Biochemist: The target is a GIY-YIG homing endonuclease from Lachnospiraceae, or possibly one domain of it: MANWYKNLYVGETAKGRERKIRHQVNRGRFLPGLYLITYAANEKDQLDIIESRYLVQKRVRNTLPEIIGVAFGYQEALEIVREIAEEAFENTGDCDFRHFLQSNTPRQSSGASNL

The starting binder is an antibody Fv: VH: EVQLVQSGAEVKKPGASVKVSCKASGYTFTRYHIYWVRQAPGQGLEWIGEIRPNNDGTNFNEKFKSRATLTVDTSTSTAYLELSSLRSEDTAVYYCARGKVAGYWGQGTLVTVSS VL: DIQMTQSPSSLSASVGDRVTITCKASQNIDDKLAWFQQKPGKAPKGLIRSASTLESGVPSRFSGSGSGTDFTLTISSLQPEDFATYYCQQYYSDSLTFGQGTKVEIK

Modelled complex:
Amino acid sequence: MANWYKNLYVGETAKGRERKIRHQVNRGRFLPGLYLITYAANEKDQLDIIESRYLVQKRVRNTLPEIIGVAFGYQEALEIVREIAEEAFENTGDCDFRHFLQSNTPRQSSGASNL
Amino acid sequence: EVQLVQSGAEVKKPGASVKVSCKASGYTFTRYHIYWVRQAPGQGLEWIGEIRPNNDGTNFNEKFKSRATLTVDTSTSTAYLELSSLRSEDTAVYYCARGKVAGYWGQGTLVTVSS
Amino acid sequence: DIQMTQSPSSLSASVGDRVTITCKASQNIDDKLAWFQQKPGKAPKGLIRSASTLESGVPSRFSGSGSGTDFTLTISSLQPEDFATYYCQQYYSDSLTFGQGTKVEIK
């Protein structure tokens, strides 16, 4: 099973197809033109954009970070990243997207008002 | 189009409490923090606190921490400020704003505290 | 708390004048400074973030500069619609603070 961000970002053309997208991705399958936005695998970058067709590779599935968003087409995926960047900046005053996304989850409400 | 619509003006006696509402529309309510700021007549802006709608996390100006309560209702996309033990110096316009670097503000709610 | 001190408290200028407002922080805040415009009876409106980045829809006659402790808002050619009170705000700390404001009056 893939790890899904609880407040998933869904691109405009992906709206209405979220259940199907989750089903295919959880089974290691892809949809043509579907991109995944994930946390970056390395410490230098904050987010990655991954074409879903690479999920057919076991190595990719086994190392897939938490999925933050889904989009059809690379341009729509870039729009999600821009949206996250603006949200992170407007809410925290910096561009630490991972920190913003992690601090804005229901699991952190009991003791993480500021991280 | 992003909108923050606040509740109407209030007149209160010293020692009472007031609850101001801020209804958000035009964006995903759980993705942005809500900030509360006040402005006494003829005075500057004073930050009260923030609330994170997705997890109810809060942060307060120490001046208000003992008297202010921030809540949200995500089902109605509405944030609330409750200020207790009112004094005449609490007479101000109270604003909600979206995010730490706020581009969107409510119209303001005048709270008058007089005997 | 980080204290924000604006100067001047008020000024009068003619249409077309260059207007400069300064804001000083009591400690280093990097570029974590915003400028707001407030007209009488209205909520504040964001002008500048990150000390120098104009908000969407803000006329190019507005500019911001500075980092660390000393910041400047400049209006290159004052227009009649620019009469307002201007506030700086730091967002470096979790405890947000504002300058006391600068009232700009058009002669």

Where is the site?

Structural biologist: It spans a helical stretch from E86 to T92, the following loop at G93, the segment from F100 to R107, and a loop at N7 to Y9. Target residues have no prefix, while H: and L: mark the binder's heavy and light chains, each numbered sequentially. All structures and binding changes here are computed predictions, not laboratory measurements.

Biochemist: Would the H:R31T, H:V101L mutant be a stronger or a weaker candidate for binding?

Structural biologist: Weaker, the prediction suggests. In CDR-H1, H:R31 hydrogen-bonds to the backbone of N7 and L8 and lies against Y9. Threonine loses these contacts, and the bond from H:T30 to N104 goes too. Leucine in CDR-H3 keeps valine's contacts with F89 and E90, so losing arginine's reach is the likelier cause.

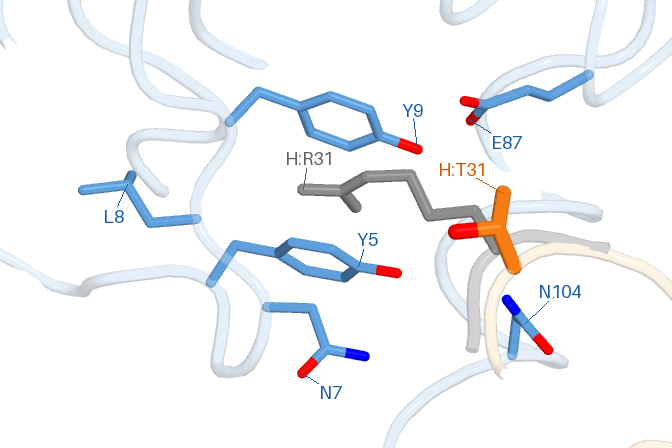
H:R31T near N7, L8, Y9 and E87, with the old side chain gray, the new one orange and target residues blue. Only one of the repeated predictions is pictured each time, with dashes for its possible hydrogen bonds; the text counts only contacts that most of the models share.

Biochemist: Tell me whether H:V101I with L:K32Y binds better or worse than the start.

Structural biologist: Worse, as modelled. Isoleucine preserves valine's contacts. In CDR-L1, tyrosine rests against D94 but gives up lysine's hydrogen bond to the G93 backbone, which may be the cost.

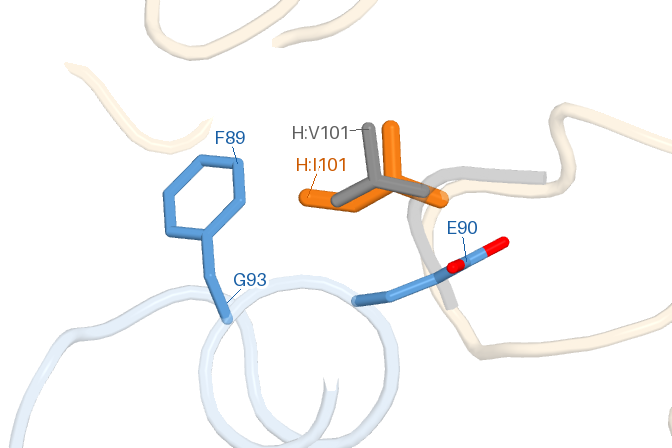
H:V101I beside F89, E90 and G93.

Biochemist: Will the target be bound less tightly after H:H33N and H:N55G?

Structural biologist: Yes, far less tightly, by prediction. H:H33 normally sits against N91, while H:N55 in CDR-H2 hydrogen-bonds to the S103 and T105 backbone. The mutant cannot be placed reliably, so its contacts are unknown, though glycine has no side chain to make those bonds.

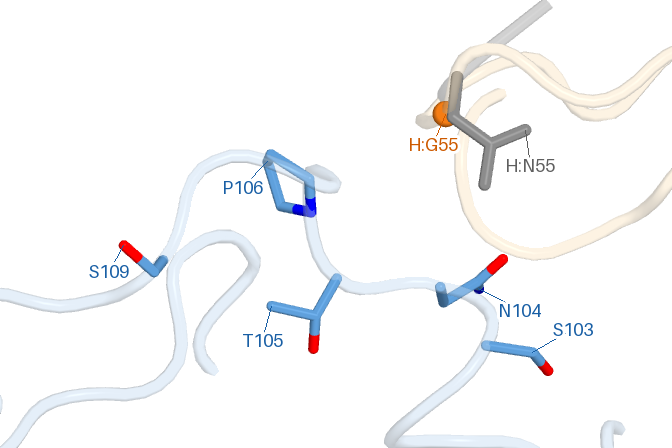
H:N55G near S103, T105 and P106.

Biochemist: Would H:T30S with H:N54I make a stronger or a weaker candidate?

Structural biologist: A much stronger one in the prediction, and it becomes the best design so far. H:S30 loses a hydrogen bond to N7 but keeps its backbone bond to N104. H:I54 trades asparagine's bond to the N104 backbone for packing along N104, T105 and P106. A nonpolar side chain plausibly suits that proline-containing surface, although neither edit is tested alone.

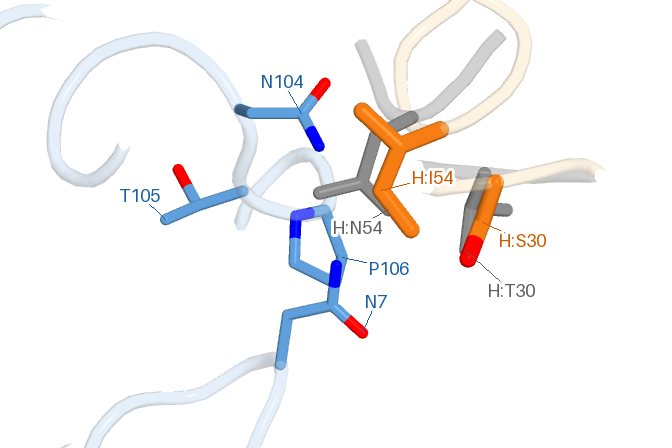
H:N54I and H:T30S with N7, N104, T105 and P106.

Biochemist: Do H:R98I and L:S50T leave binding better or worse than that design's?

Structural biologist: Far worse, as computed. H:R98 in CDR-H3 loses its salt bridge to E90, and H:V101 loses its hold on F89 and E90, suggesting that the loop is disturbed. L:50 in CDR-L2 only grazes F89 either way.

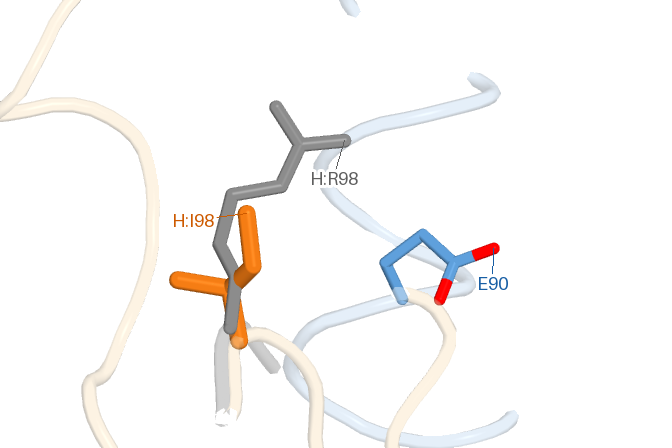
H:R98I beside E90.

Biochemist: Will binding be looser after H:I54R, H:V101Y and L:Y91H?

Structural biologist: Yes, it is predicted to be much looser. The edits alter the packing on N104 to P106, on F89 and, from CDR-L3, on G93. No dependable pose emerges, so I cannot separate their effects.

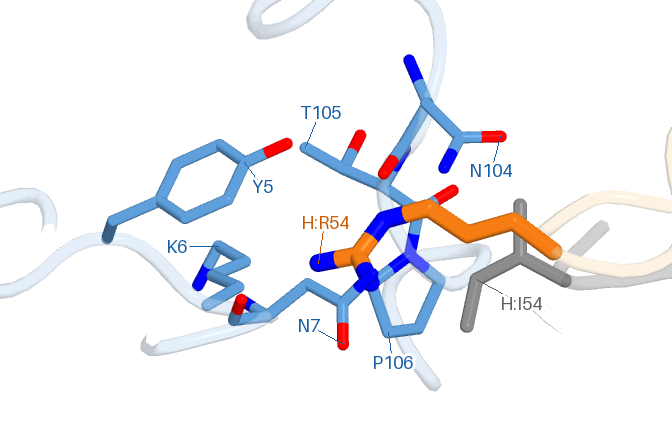
H:I54R, laid onto the earlier design's pose, near N7, N104 and P106.

Biochemist: Would the H:I54S, H:G99Y, H:V101K mutant be stronger or weaker?

Structural biologist: Much weaker, the prediction says, and its placement is uncertain. Two nonpolar residues, facing P106 and F89, become polar, while a ring replaces the CDR-H3 glycine near E90 and N91. Lost packing and crowding are both possible.

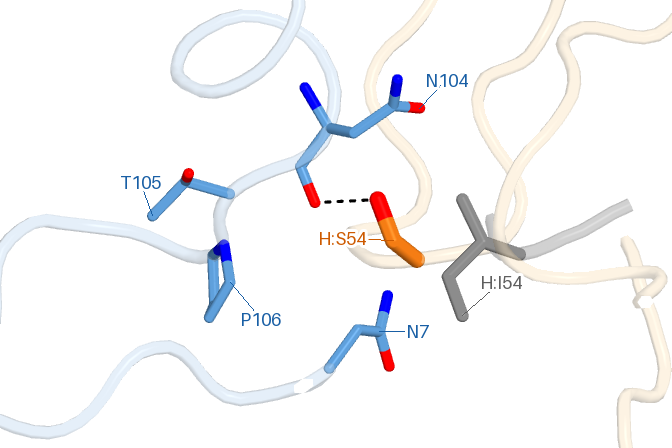
H:I54S near N7, N104, T105 and P106.

Biochemist: Tell me whether H:I54Y with L:R49Y leaves binding better or worse.

Structural biologist: Worse, as modelled. H:Y54 still covers N104 to P106, and adds contact with N7 and a hydrogen bond to the K6 backbone. Framework position L:49 meets F89 with either side chain. The contacts don't explain the decline.

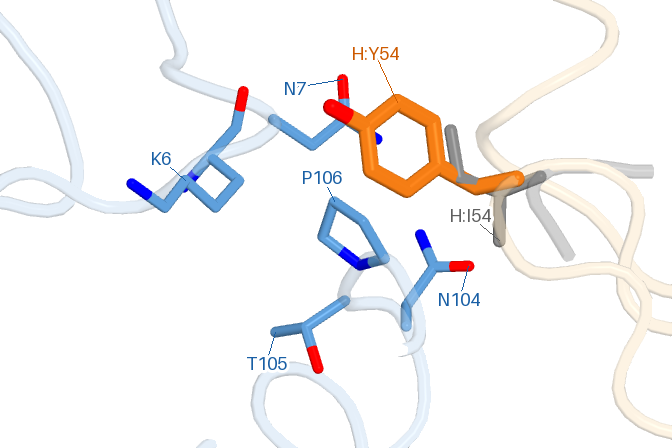
H:I54Y with K6, N7, N104 and P106.

Biochemist: Will the target be held less tightly after H:R31S and H:D56A?

Structural biologist: Yes, predicted binding drops sharply. Serine retains the contacts with E87 and N91 but no longer reaches N7, L8 or Y9, much like threonine earlier. Alanine in CDR-H2 also removes a salt bridge that H:D56 makes with R107 in the best design so far. Both losses may count.

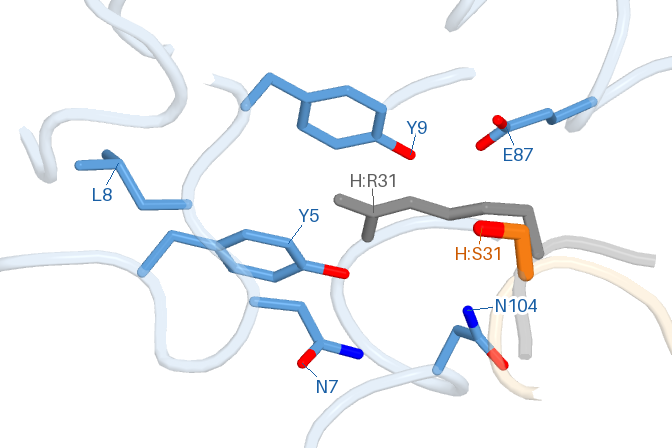
H:R31S near N7, L8, Y9 and E87.

Biochemist: Would H:N55Q with L:Y91F be a stronger or a weaker candidate?

Structural biologist: Weaker, it seems from the prediction. Phenylalanine still rests on G93, but glutamine loses asparagine's hydrogen bonds with S103, T105 and R107 and merely brushes them. One extra methylene probably puts the amide out of register with the target's backbone.

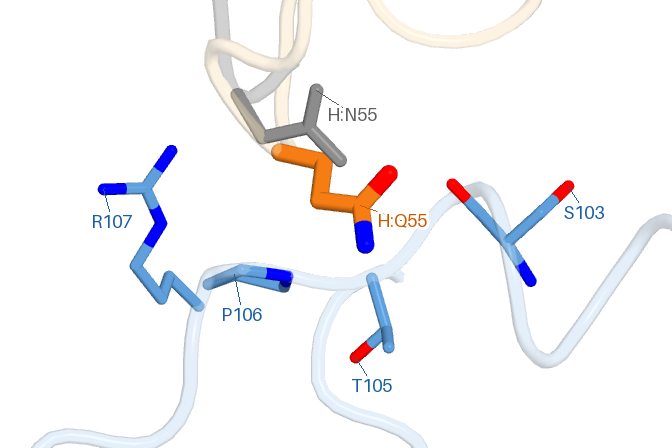
H:N55Q beside S103, T105, P106 and R107.

Biochemist: Is binding better or worse with H:Y32Q and H:Y35R?

Structural biologist: Far worse, as computed. In CDR-H1, the H:Y32 ring lies against E87 and E90, while H:Y35 hardly reaches N91. The mutant has no trustworthy pose. Losing a flat surface against the helix could matter, as could the new charge.

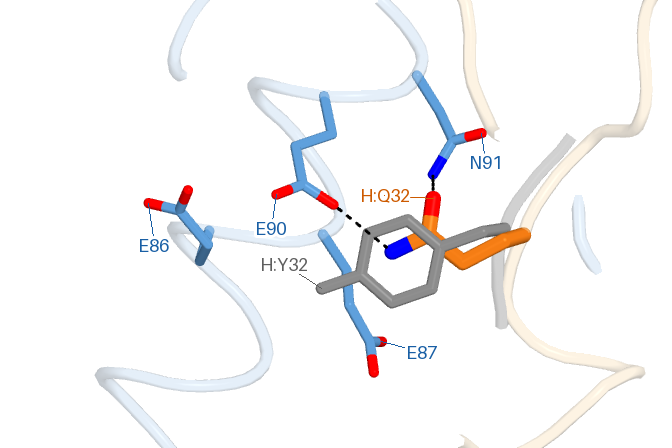
H:Y32Q near E86, E87, E90 and N91.

Biochemist: Will the target be bound less tightly after H:R31S, H:Y32K and L:Y91V?

Structural biologist: Yes, far less tightly in the prediction, which settles on no clear arrangement. The arginine reaching N7 to Y9 is gone, along with the rings against E87, E90 and G93. That probably removes too many supports at once.

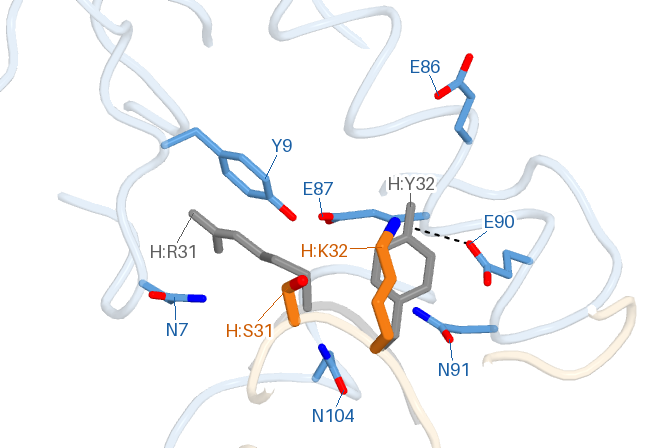
H:R31S and H:Y32K with N7, Y9, E87 and E90.

Biochemist: Would the H:H33Y, H:V101L mutant be stronger or weaker?

Structural biologist: Stronger, by prediction, and both edits join the best design so far. H:Y33 keeps histidine's backbone bond and packing with N91, and its larger ring also reaches F100. H:L101 holds F89 and E90 as valine does. The added aromatic contact is a plausible reason, though leucine may contribute. The salt bridge from H:R98 to E90 disappears, so that bridge itself seems dispensable.

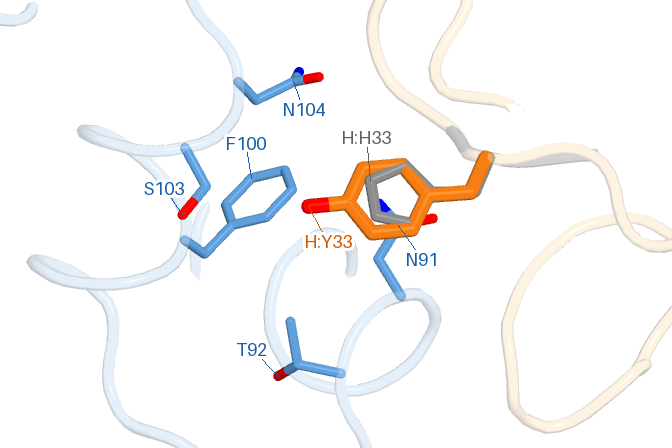
H:H33Y beside N91, T92 and F100.

Biochemist: Tell me whether H:I54L with H:K100S does better or worse than that design.

Structural biologist: Far worse, as modelled. H:L54 touches N7, N104 and P106 but leaves T105. In CDR-H3, serine replaces lysine's packing on N91 and T92 with a hydrogen bond to the N91 backbone, and H:L101 loses its backbone bond to E90. H:R31 exchanges a bond to N7 for one to Y9 and a salt bridge with E87. The new polar contacts apparently cannot make up for the losses.

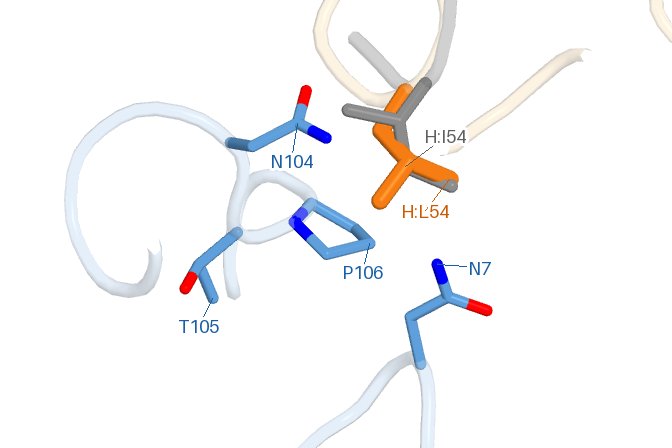
H:I54L near N7, N104, T105 and P106.

Biochemist: Will binding be looser after H:Y32A and H:D56L?

Structural biologist: Yes, it is expected to be much looser, and no pose is convincing. H:D56 only skims R107 in the best design so far, so I suspect the removal of the H:Y32 ring from E87 and E90.

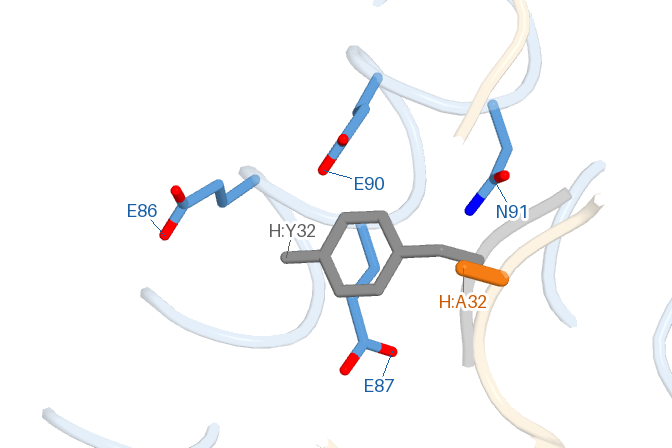
H:Y32A near E86, E87, E90 and N91.

Biochemist: Would H:G99Y with L:Y91S be a stronger or a weaker candidate?

Structural biologist: Much weaker, as computed, again without a reliable placement. Tyrosine may not fit where glycine sits beside E90 and N91, and serine removes the ring that covers G93. Either could be responsible.

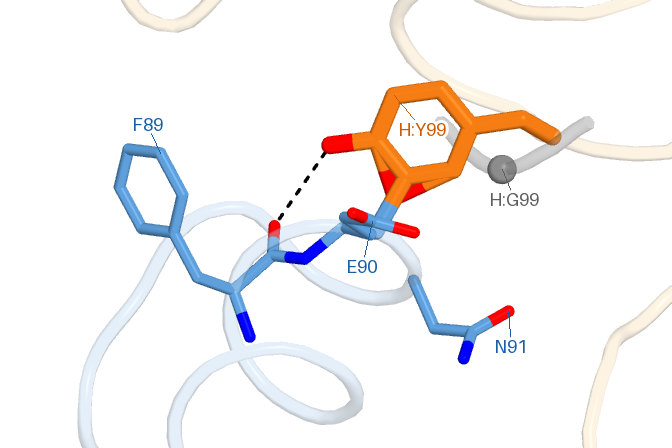
H:G99Y beside F89, E90 and N91.

Biochemist: Do H:S30T, H:G103K and L:T53S leave binding better or worse?

Structural biologist: Better, the prediction says, and all three are kept. H:K103 in CDR-H3 lies against E90, where glycine makes no lasting contact, and its positive charge may suit that acidic neighbour. The restored H:T30 keeps the backbone bond to N104, and L:53 in CDR-L2 has no steady contact before or after. Lysine is the likeliest contributor, but no mutant isolates it.

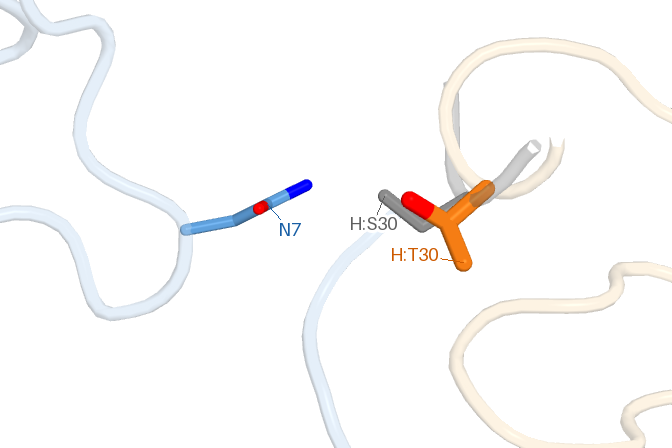
H:S30T beside N7.

Biochemist: Which design is best overall?

Structural biologist: That one, with a confidently modelled interface and predicted binding far better than the start's. It carries H:H33Y, H:N54I, H:V101L, H:G103K and L:T53S: VH: EVQLVQSGAEVKKPGASVKVSCKASGYTFTRYYIYWVRQAPGQGLEWIGEIRPINDGTNFNEKFKSRATLTVDTSTSTAYLELSSLRSEDTAVYYCARGKLAKYWGQGTLVTVSS VL: DIQMTQSPSSLSASVGDRVTITCKASQNIDDKLAWFQQKPGKAPKGLIRSASSLESGVPSRFSGSGSGTDFTLTISSLQPEDFATYYCQQYYSDSLTFGQGTKVEIK

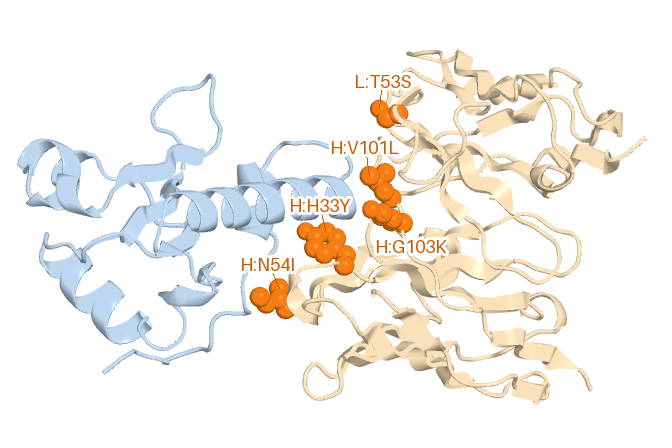
The whole final complex, with the target pale blue, the binder pale orange and side chains that differ from the start as orange spheres.

Biochemist: What does this target want from a binder?

Structural biologist: Along the helix, the predictions favor rings at H:32 and H:33, covering E87, E90, N91 and nearby F100. They favor a long side chain at H:100 across N91 and T92, and an aliphatic one at H:101 on F89, both bonded to E90 backbone to backbone. Positive residues flank E90: H:K103, and L:R49, which forms a salt bridge with it in the final design.

At the loops, they favor arginine at H:31 to reach N7 through Y9, isoleucine at H:54 against N104 to P106, asparagine's short amide at H:55 for the S103 and T105 backbone, and tyrosine at L:91 over G93.

They disfavor shortening H:31 or H:100, removing the H:32 ring, resizing H:55, adding bulk at H:99, or replacing H:R98 or H:I54, even with leucine in the latter case. Because every mutant combines edits, each of these preferences remains an inference.